# Fitting an antibody to a Chloroflexus glutaredoxin domain

A surface that mixes exposed hydrocarbon with charged side chains and open backbone poses two problems at once. A binder must cover the nonpolar parts closely, and it must offer partners to the polar groups that it takes out of water. An antibody Fv faced such a surface on a glutaredoxin domain-containing protein from Chloroflexus.

Target sequence: MAWQLTLYSAADCDDTAQTRALLHERQIVFHEHSIDHDPVAEQFVVFINGGYRSTPTLVFAAGRFKLVVTEPTEAELETALQIAAGLPPAH

Starting antibody: VH: QVKLQQSGAEFVKAGASVKLSCKTSGYTSSNFFIHWVKQSPGQGLEWIGEIITVDGDTNYNQKFKGKATLTVDKSSSTAYMHLNSLTSEDSAVYYCTSFFRRSQSWGQGTTVTVSS VL: DIELTQSPLSLPVSLGDQASISCTSSQSVDDEDDASIHHWYLQKPGQSPKLLIYTLFLKESGVPDRFSGSGSGTDFTLKISRVEAADLGIYFCSQKYIMFTTFGGGTKLEIK

Modelled complex:
Amino acid sequence: MAWQLTLYSAADCDDTAQTRALLHERQIVFHEHSIDHDPVAEQFVVFINGGYRSTPTLVFAAGRFKLVVTEPTEAELETALQIAAGLPPAH
Amino acid sequence: QVKLQQSGAEFVKAGASVKLSCKTSGYTSSNFFIHWVKQSPGQGLEWIGEIITVDGDTNYNQKFKGKATLTVDKSSSTAYMHLNSLTSEDSAVYYCTSFFRRSQSWGQGTTVTVSS
Amino acid sequence: DIELTQSPLSLPVSLGDQASISCTSSQSVDDEDDASIHHWYLQKPGQSPKLLIYTLFLKESGVPDRFSGSGSGTDFTLKISRVEAADLGIYFCSQKYIMFTTFGGGTKLEIK
Repeated sequence: MAWQLTLYSAADCDDTAQTRALLHERQIVFHEHSIDHDPVAEQFVVFINGGYRSTPTLVFAAGRFKLVVTEPTEAELETALQIAAGLPPAH
Repeated sequence: QVKLQQSGAEFVKAGASVKLSCKTSGYTSSNFFIHWVKQSPGQGLEWIGEIITVDGDTNYNQKFKGKATLTVDKSSSTAYMHLNSLTSEDSAVYYCTSFFRRSQSWGQGTTVTVSS
Repeated sequence: DIELTQSPLSLPVSLGDQASISCTSSQSVDDEDDASIHHWYLQKPGQSPKLLIYTLFLKESGVPDRFSGSGSGTDFTLKISRVEAADLGIYFCSQKYIMFTTFGGGTKLEIK
């Protein structure tokens, strides 16, 4: 597809585990980026969420456009996937 | 429950300085961001900057560099914003605000009125 | 420099009308810091702003189903399917970047 999904994750986060399972169940291709031992990734998650270490944080990217979704429920994840499917191709 | 309590209204002369406070409570961690926002009539909301409470690191909107200085006193759980060299353009309501997960708490606002 | 332009600046309505508020980012940015979170806020008279929509479409707790957020590219929309008196006030869009936050100029939703 024309978009890519990155899941920013933490090992001890139940919400991350739930979101990961939902993505696998729906056969969604994604890259997982753990913040536990990556200060740059952790800084990104903290700063983009206004100072809170919010996991999971999902980034849907299509070229220069990015949609950031924090701690989604199943219904919210489904909506994000539909929005991402409508994103224009890169360039 | 995160709560932000701001200091009372300020009536000051042009050229003076003012220090606004934002007392925080209900956090389970000493490490979070406090953001400051200016609301002028007719201009809406402007982000001034943010401060990390654990070490006092700041990020400023370029427009407010030199005008605003953000500090924090960890022992009193109070964030401060110092505004210098006040003009009538600094008359506004100033908010502090902070996120907790996907929720956002706002202080009640502090009105600053600058007289010429 | 990323700017958010809201349209319209004033939106007079009758109760029960549908309302639509636009927010346009001046550009999709090219650098690695272009990831952003887009929010909507409502400020009722005499109150602080309140977060209404988190990241494009996620409604805060207690926000009625008649509110919806959407967007693609640089264009973002807040819709209210049936305006009620409690919905009157000033709506702001915002974008949060890793080191910077910007707000739209505001849209006043008011009675005709």

Antibody residues are marked heavy or light, and numbering is sequential along each chain. Every structure was computed, and every verdict on binding came from a prediction about the interface rather than a measurement. Each step was made on the best design so far, called the reference, and compared with it.

## The light chain against the target's helices

In step 1, the model suggested that heavy R101L/light F57D left affinity far lower than before. In the reference, heavy Arg101 lay against target Tyr52 and formed a salt bridge with target Glu71. Light Phe57, in CDR-L2, covered target Val69 and a helical face made of Glu76, Thr79, Ala80 and Ile83. The variant could not be placed reliably. Either the missing positive charge or a carboxylate facing this largely nonpolar patch could have been responsible.

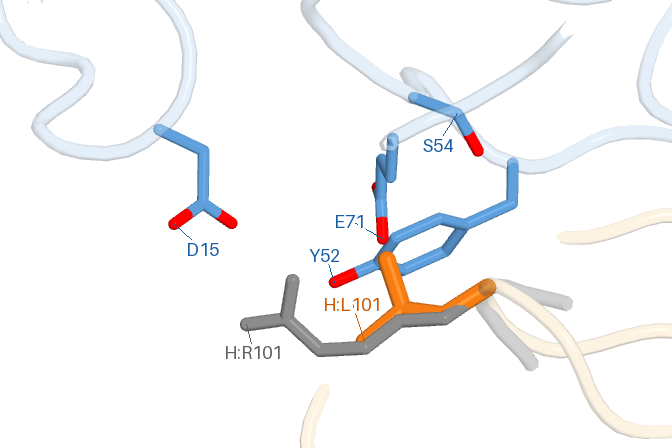
Heavy R101L is overlaid on the reference pose, with the old side chain gray, the new one orange, and target Asp15, Tyr52, Ser54 and Glu71 blue. In every panel, a dashed line is a polar contact in that particular model; only those that persist from model to model count as bonds in the text.

Step 2 tried light F57N alone: a far worse binder, by prediction. Again no dependable pose emerged. Asparagine is neutral, so an added charge was not needed to do harm here. Exchanging a broad hydrophobic ring for a small polar group was apparently enough.

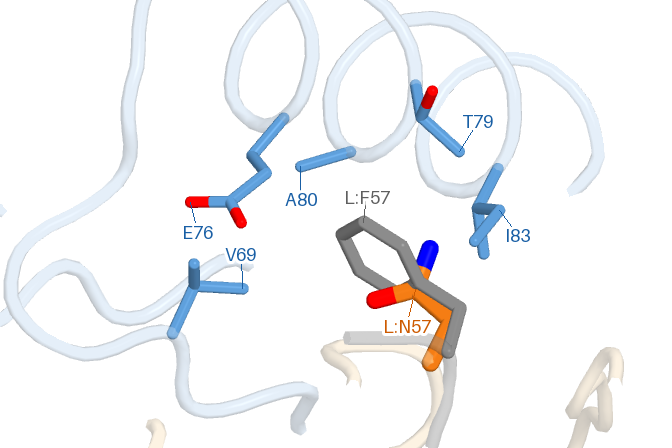
Light F57N is overlaid on the reference pose beside target Val69, Glu76, Thr79, Ala80 and Ile83.

In step 3, light F57G/I98N was predicted to compromise affinity severely. Glycine left no side chain to cover the helix, while asparagine replaced a CDR-L3 isoleucine that had touched target Phe44 and Phe47. The binding geometry was uncertain, and the costs of the two replacements could not be separated.

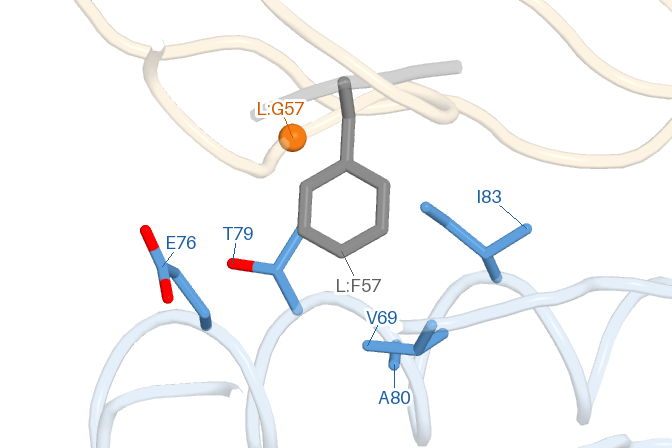
Light F57G is shown with target Val69, Glu76, Thr79, Ala80 and Ile83.

## The first loop of each chain

The heavy F32V variant of step 4 probably bound about as strongly as the reference, according to the model. Heavy Phe32 had only grazed target Gly51, and valine made no lasting contact. Some contacts shifted elsewhere, but the ring seemed to contribute little. The starting design remained the reference.

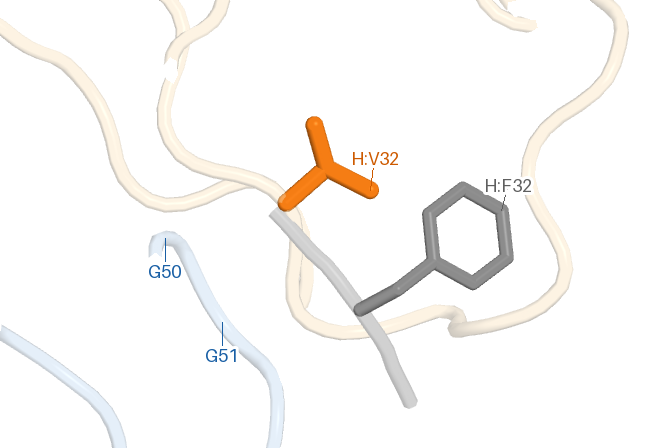
Heavy F32V is shown near target Gly50 and Gly51.

In step 5, the modeled complex suggested that light A35V tightened binding. Alanine had touched target Phe44 and Lys66; valine kept both and also reached target Val68, plausibly filling spare room with its extra methyl groups. The backbones of light Glu32 and Asp34 gained hydrogen bonds to target Lys66, although the heavy chain lost some packing on target Val46 and Gly50. This variant became the reference.

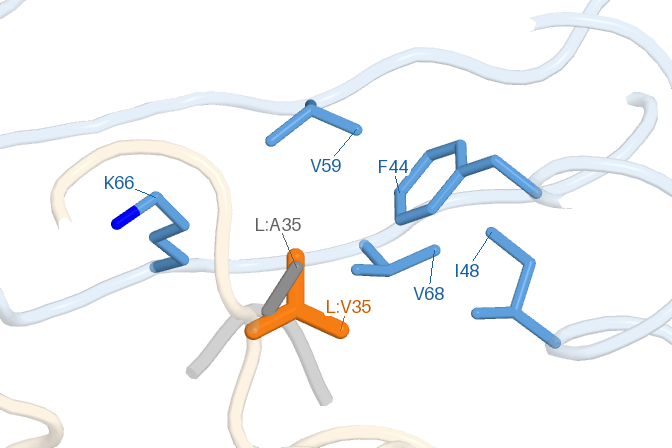
Light A35V is shown among target Phe44, Ile48, Lys66 and Val68.

## CDR-H3 beside the target's glutamates

Once heavy R102L/light D30E was made in step 6, the predicted interaction was badly undermined. Heavy Arg102 had rested on target Thr70, hydrogen-bonded to the backbone of target Glu71 and paired with target Glu76. Light Asp30 had merely brushed target Arg64. The variant had no reliable pose, but the loss of arginine was the likelier cause, since a leucine side chain offers neither charge nor hydrogen bonds.

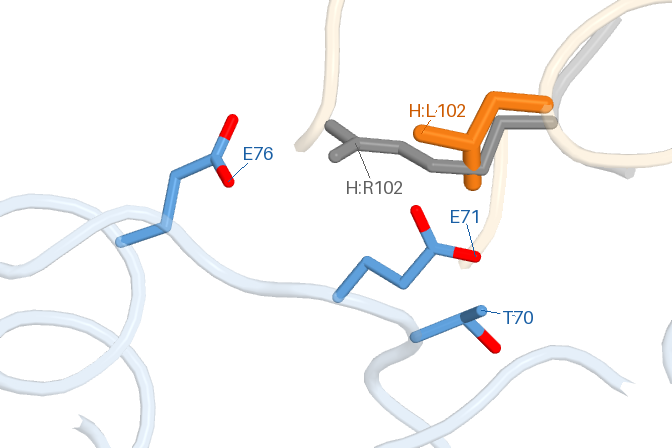
Heavy R102L is overlaid on the reference pose beside target Thr70, Glu71 and Glu76.

In step 7, the model suggested that heavy R102G left affinity far lower than before. This lone replacement also gave no trustworthy complex. It isolated the importance of the arginine, whose long side chain and guanidinium group could engage backbone and carboxylate together, although glycine may also have loosened the loop.

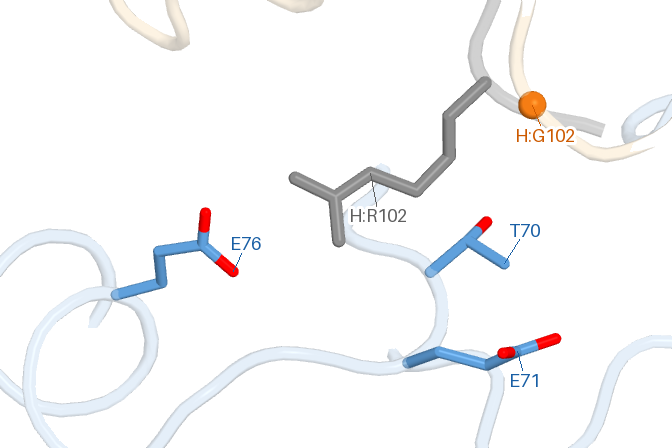
Heavy R102G is overlaid on the reference pose with target Thr70, Glu71 and Glu76.

## Aromatic side chains around the interface

Step 8 tried light D31Q/F57V: a worse binder in the prediction. Light position 31 made no steady contact before or after. Light Val57 still touched target Leu67, Thr79 and Ile83, but fell short of Val69 and Ala80. A small hydrophobic group thus seemed able to support the pose while covering less of the patch.

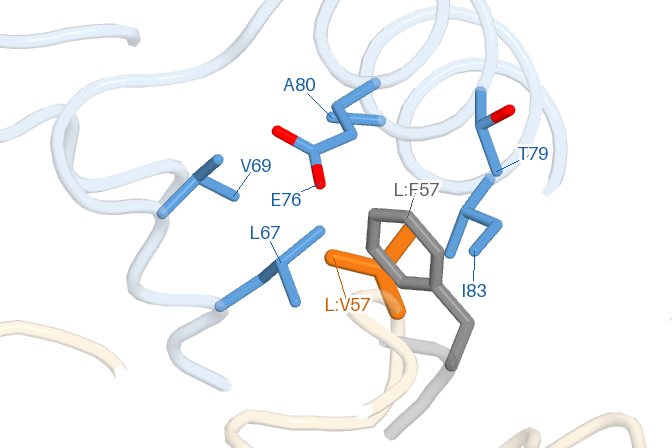
Light F57V is shown with target Leu67, Val69, Thr79, Ala80 and Ile83.

In step 9, heavy F33M was predicted to spare affinity. Methionine kept the ring's contacts with target Phe47 and Gly51 but lost target Gly50, which heavy His35 and Phe99 now engaged. A flexible nonpolar chain could apparently stand in for the ring. With no clear gain, the replacement was not carried forward.

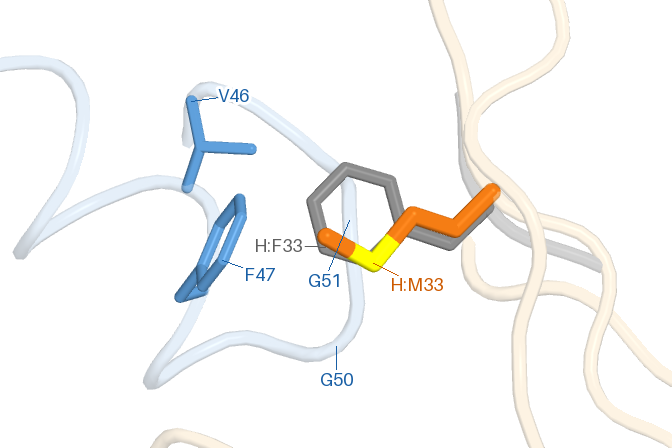
Heavy F33M is shown near target Val46, Phe47, Gly50 and Gly51, with the earlier binder laid onto the new pose.

The light Y97W variant of step 10 was expected to bind less strongly. Neither ring made steady contact with the target, so direct contacts did not explain the result. Elsewhere, heavy Arg102 lost its hydrogen bond to the backbone of target Glu71, and light Phe76 left target Phe65 as light Leu56 met it. The bulkier indole may have shifted neighboring loops.

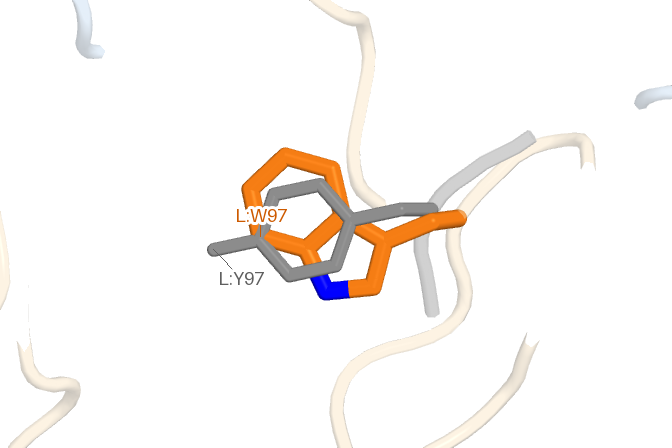
Light Y97W is shown with no target residue close enough to be drawn.

In step 11, the modeled complex suggested that heavy E50I/light F57L loosened binding. Heavy position 50 had no steady target contact in either form. Light Leu57 retained target Thr79 and Ile83 but gave up Leu67, Val69 and Ala80. As with valine, reduced coverage was a plausible cause, though an indirect effect of the heavy replacement could not be excluded.

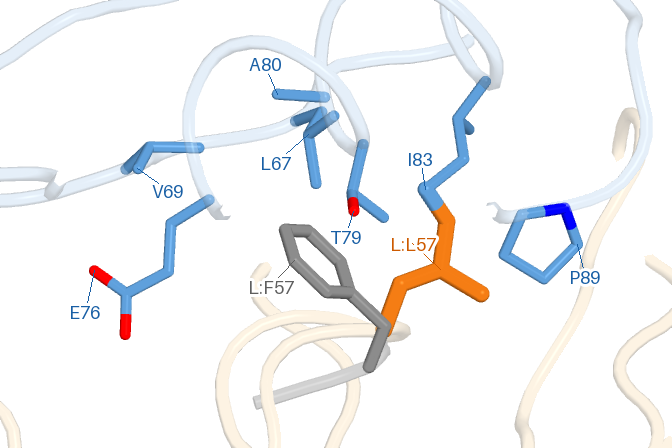
Light F57L is shown with target Leu67, Val69, Thr79, Ala80 and Ile83.

## The third loops and their neighbors

Once heavy R101K/light K96R was made in step 12, the predicted interaction was greatly strengthened. Heavy Lys101 stayed against target Tyr52, lost the salt bridge to target Glu71 and a backbone hydrogen bond with target Asn49, and bonded through its own backbone to target Ser54. Light Lys96 had made no steady contact, whereas arginine reached the backbone of target Phe47 with a hydrogen bond.

Heavy His35 also gained a hydrogen bond to the backbone of target Gly50. Better pairing of backbone groups may have outweighed the lost salt bridge, but neither replacement was tested alone. Both entered the reference.

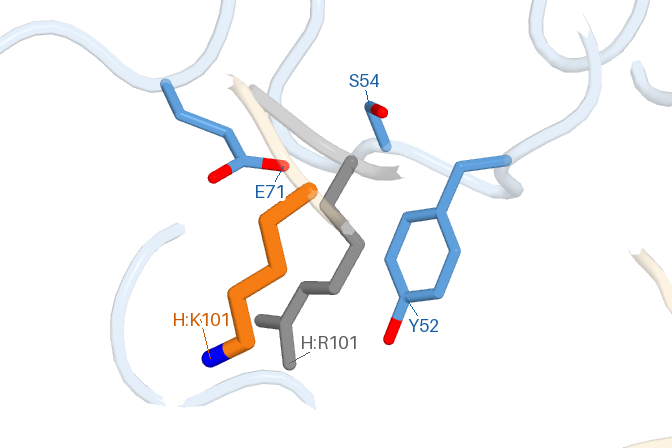
Heavy R101K is shown with target Tyr52, Ser54 and Glu71, with the earlier binder laid onto the new pose.

In step 13, the model suggested that light F57Y/Y97K left affinity far lower than before. Light Tyr57 touched target Leu67 and Ile83 but lost Glu76, Thr79 and Ala80, and heavy Arg102 lost its hydrogen bonds to the backbone of target Thr70 and Glu71. The added hydroxyl may have displaced the ring. Light position 97 only skimmed the target in either form, yet step 10 had shown that it could matter, so the blame remained uncertain.

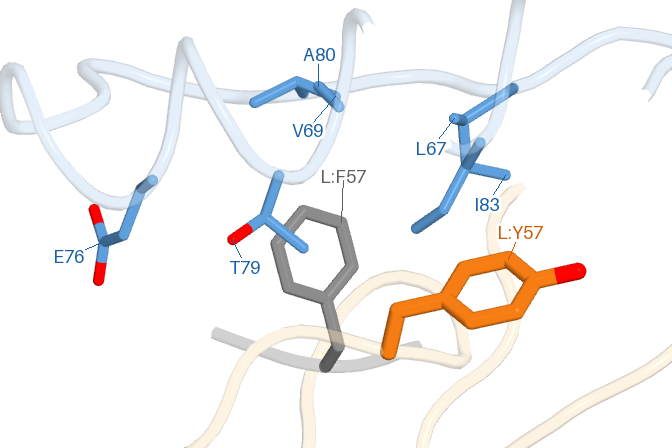
Light F57Y is shown with target Leu67, Glu76, Thr79, Ala80 and Ile83.

Step 14 tried heavy R102Q/light R96F: a far worse binder, as computed. No pose could be assigned with confidence. Glutamine could not reproduce the salt bridge to target Glu76, and a phenyl ring could not donate a hydrogen bond to the backbone of target Phe47. Either loss might have contributed.

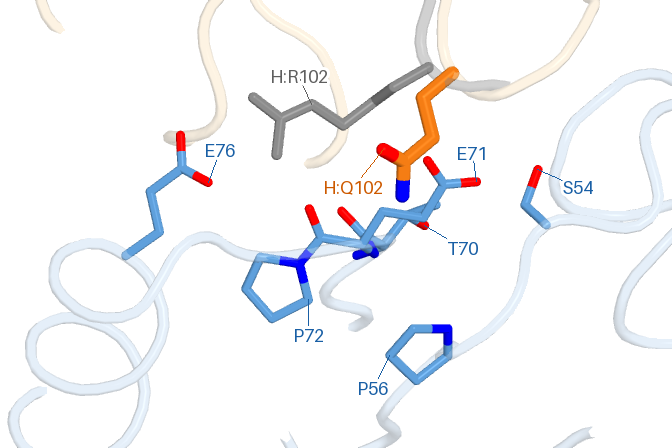
Heavy R102Q is overlaid on the reference pose near target Thr70, Glu71, Pro72 and Glu76.

## The light chain along the target's strand

In step 15, light I37V/L58M was predicted to boost affinity. Light Val37 kept the contacts with target Ile48 and Val68, and light Met58 kept those with target Val69, Thr70 and Glu76. Light Ile98 newly reached target Ile48. A subtly closer fit was possible, but the nearly unchanged contacts explained little and singled out neither replacement. Both were kept.

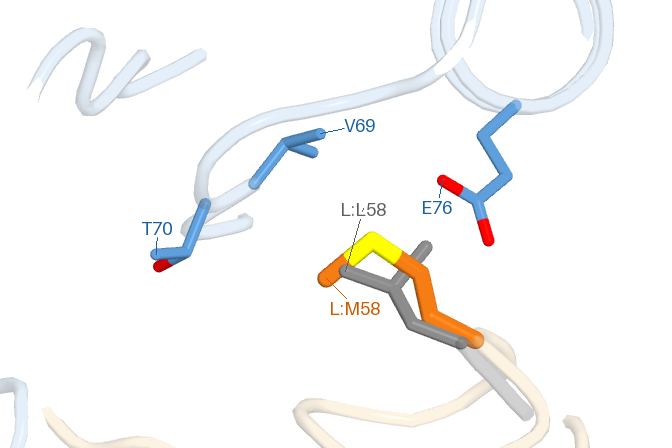
Light L58M is shown with target Val69, Thr70 and Glu76.

## The whole interface

The best design came from step 15 and combined heavy R101K with light A35V/I37V/L58M/K96R. Its complex was modeled with confidence, and its predicted binding was far better than that of the starting antibody.

Final antibody: VH: QVKLQQSGAEFVKAGASVKLSCKTSGYTSSNFFIHWVKQSPGQGLEWIGEIITVDGDTNYNQKFKGKATLTVDKSSSTAYMHLNSLTSEDSAVYYCTSFFKRSQSWGQGTTVTVSS VL: DIELTQSPLSLPVSLGDQASISCTSSQSVDDEDDVSVHHWYLQKPGQSPKLLIYTLFMKESGVPDRFSGSGSGTDFTLKISRVEAADLGIYFCSQRYIMFTTFGGGTKLEIK

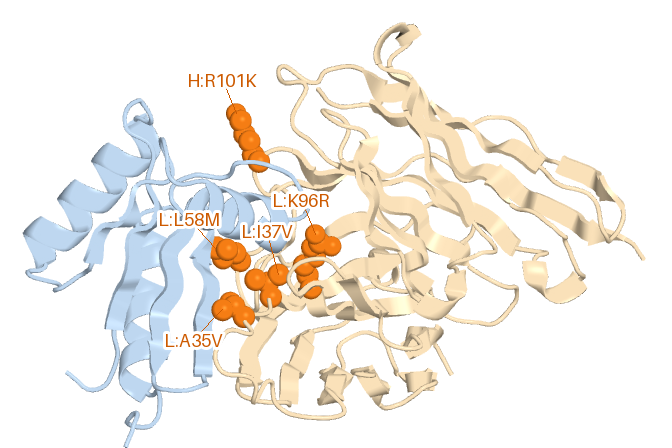
The final complex is shown with the target pale blue, the binder pale orange, and side chains that differ from the start as orange spheres.

The predictions favored phenylalanine at light 57, spread across the target helix from Glu76 to Ile83, and arginine at heavy 102, joining target Glu76 to the backbone of Thr70 and Glu71. Every variant that replaced either one fared worse. Around these anchors, they favored valine at light 35 against target Phe44 and Lys66, valine at light 37 paired with methionine at light 58 along the strand, and lysine at heavy 101 paired with arginine at light 96, the latter bonding to the target's backbone. Heavy 33 accepted either phenylalanine or methionine against target Phe47.

The changes to avoid, by the same predictions, were a smaller or more polar side chain at light 57, an uncharged one at heavy 102, and tryptophan at light 97, even though that position hardly met the target.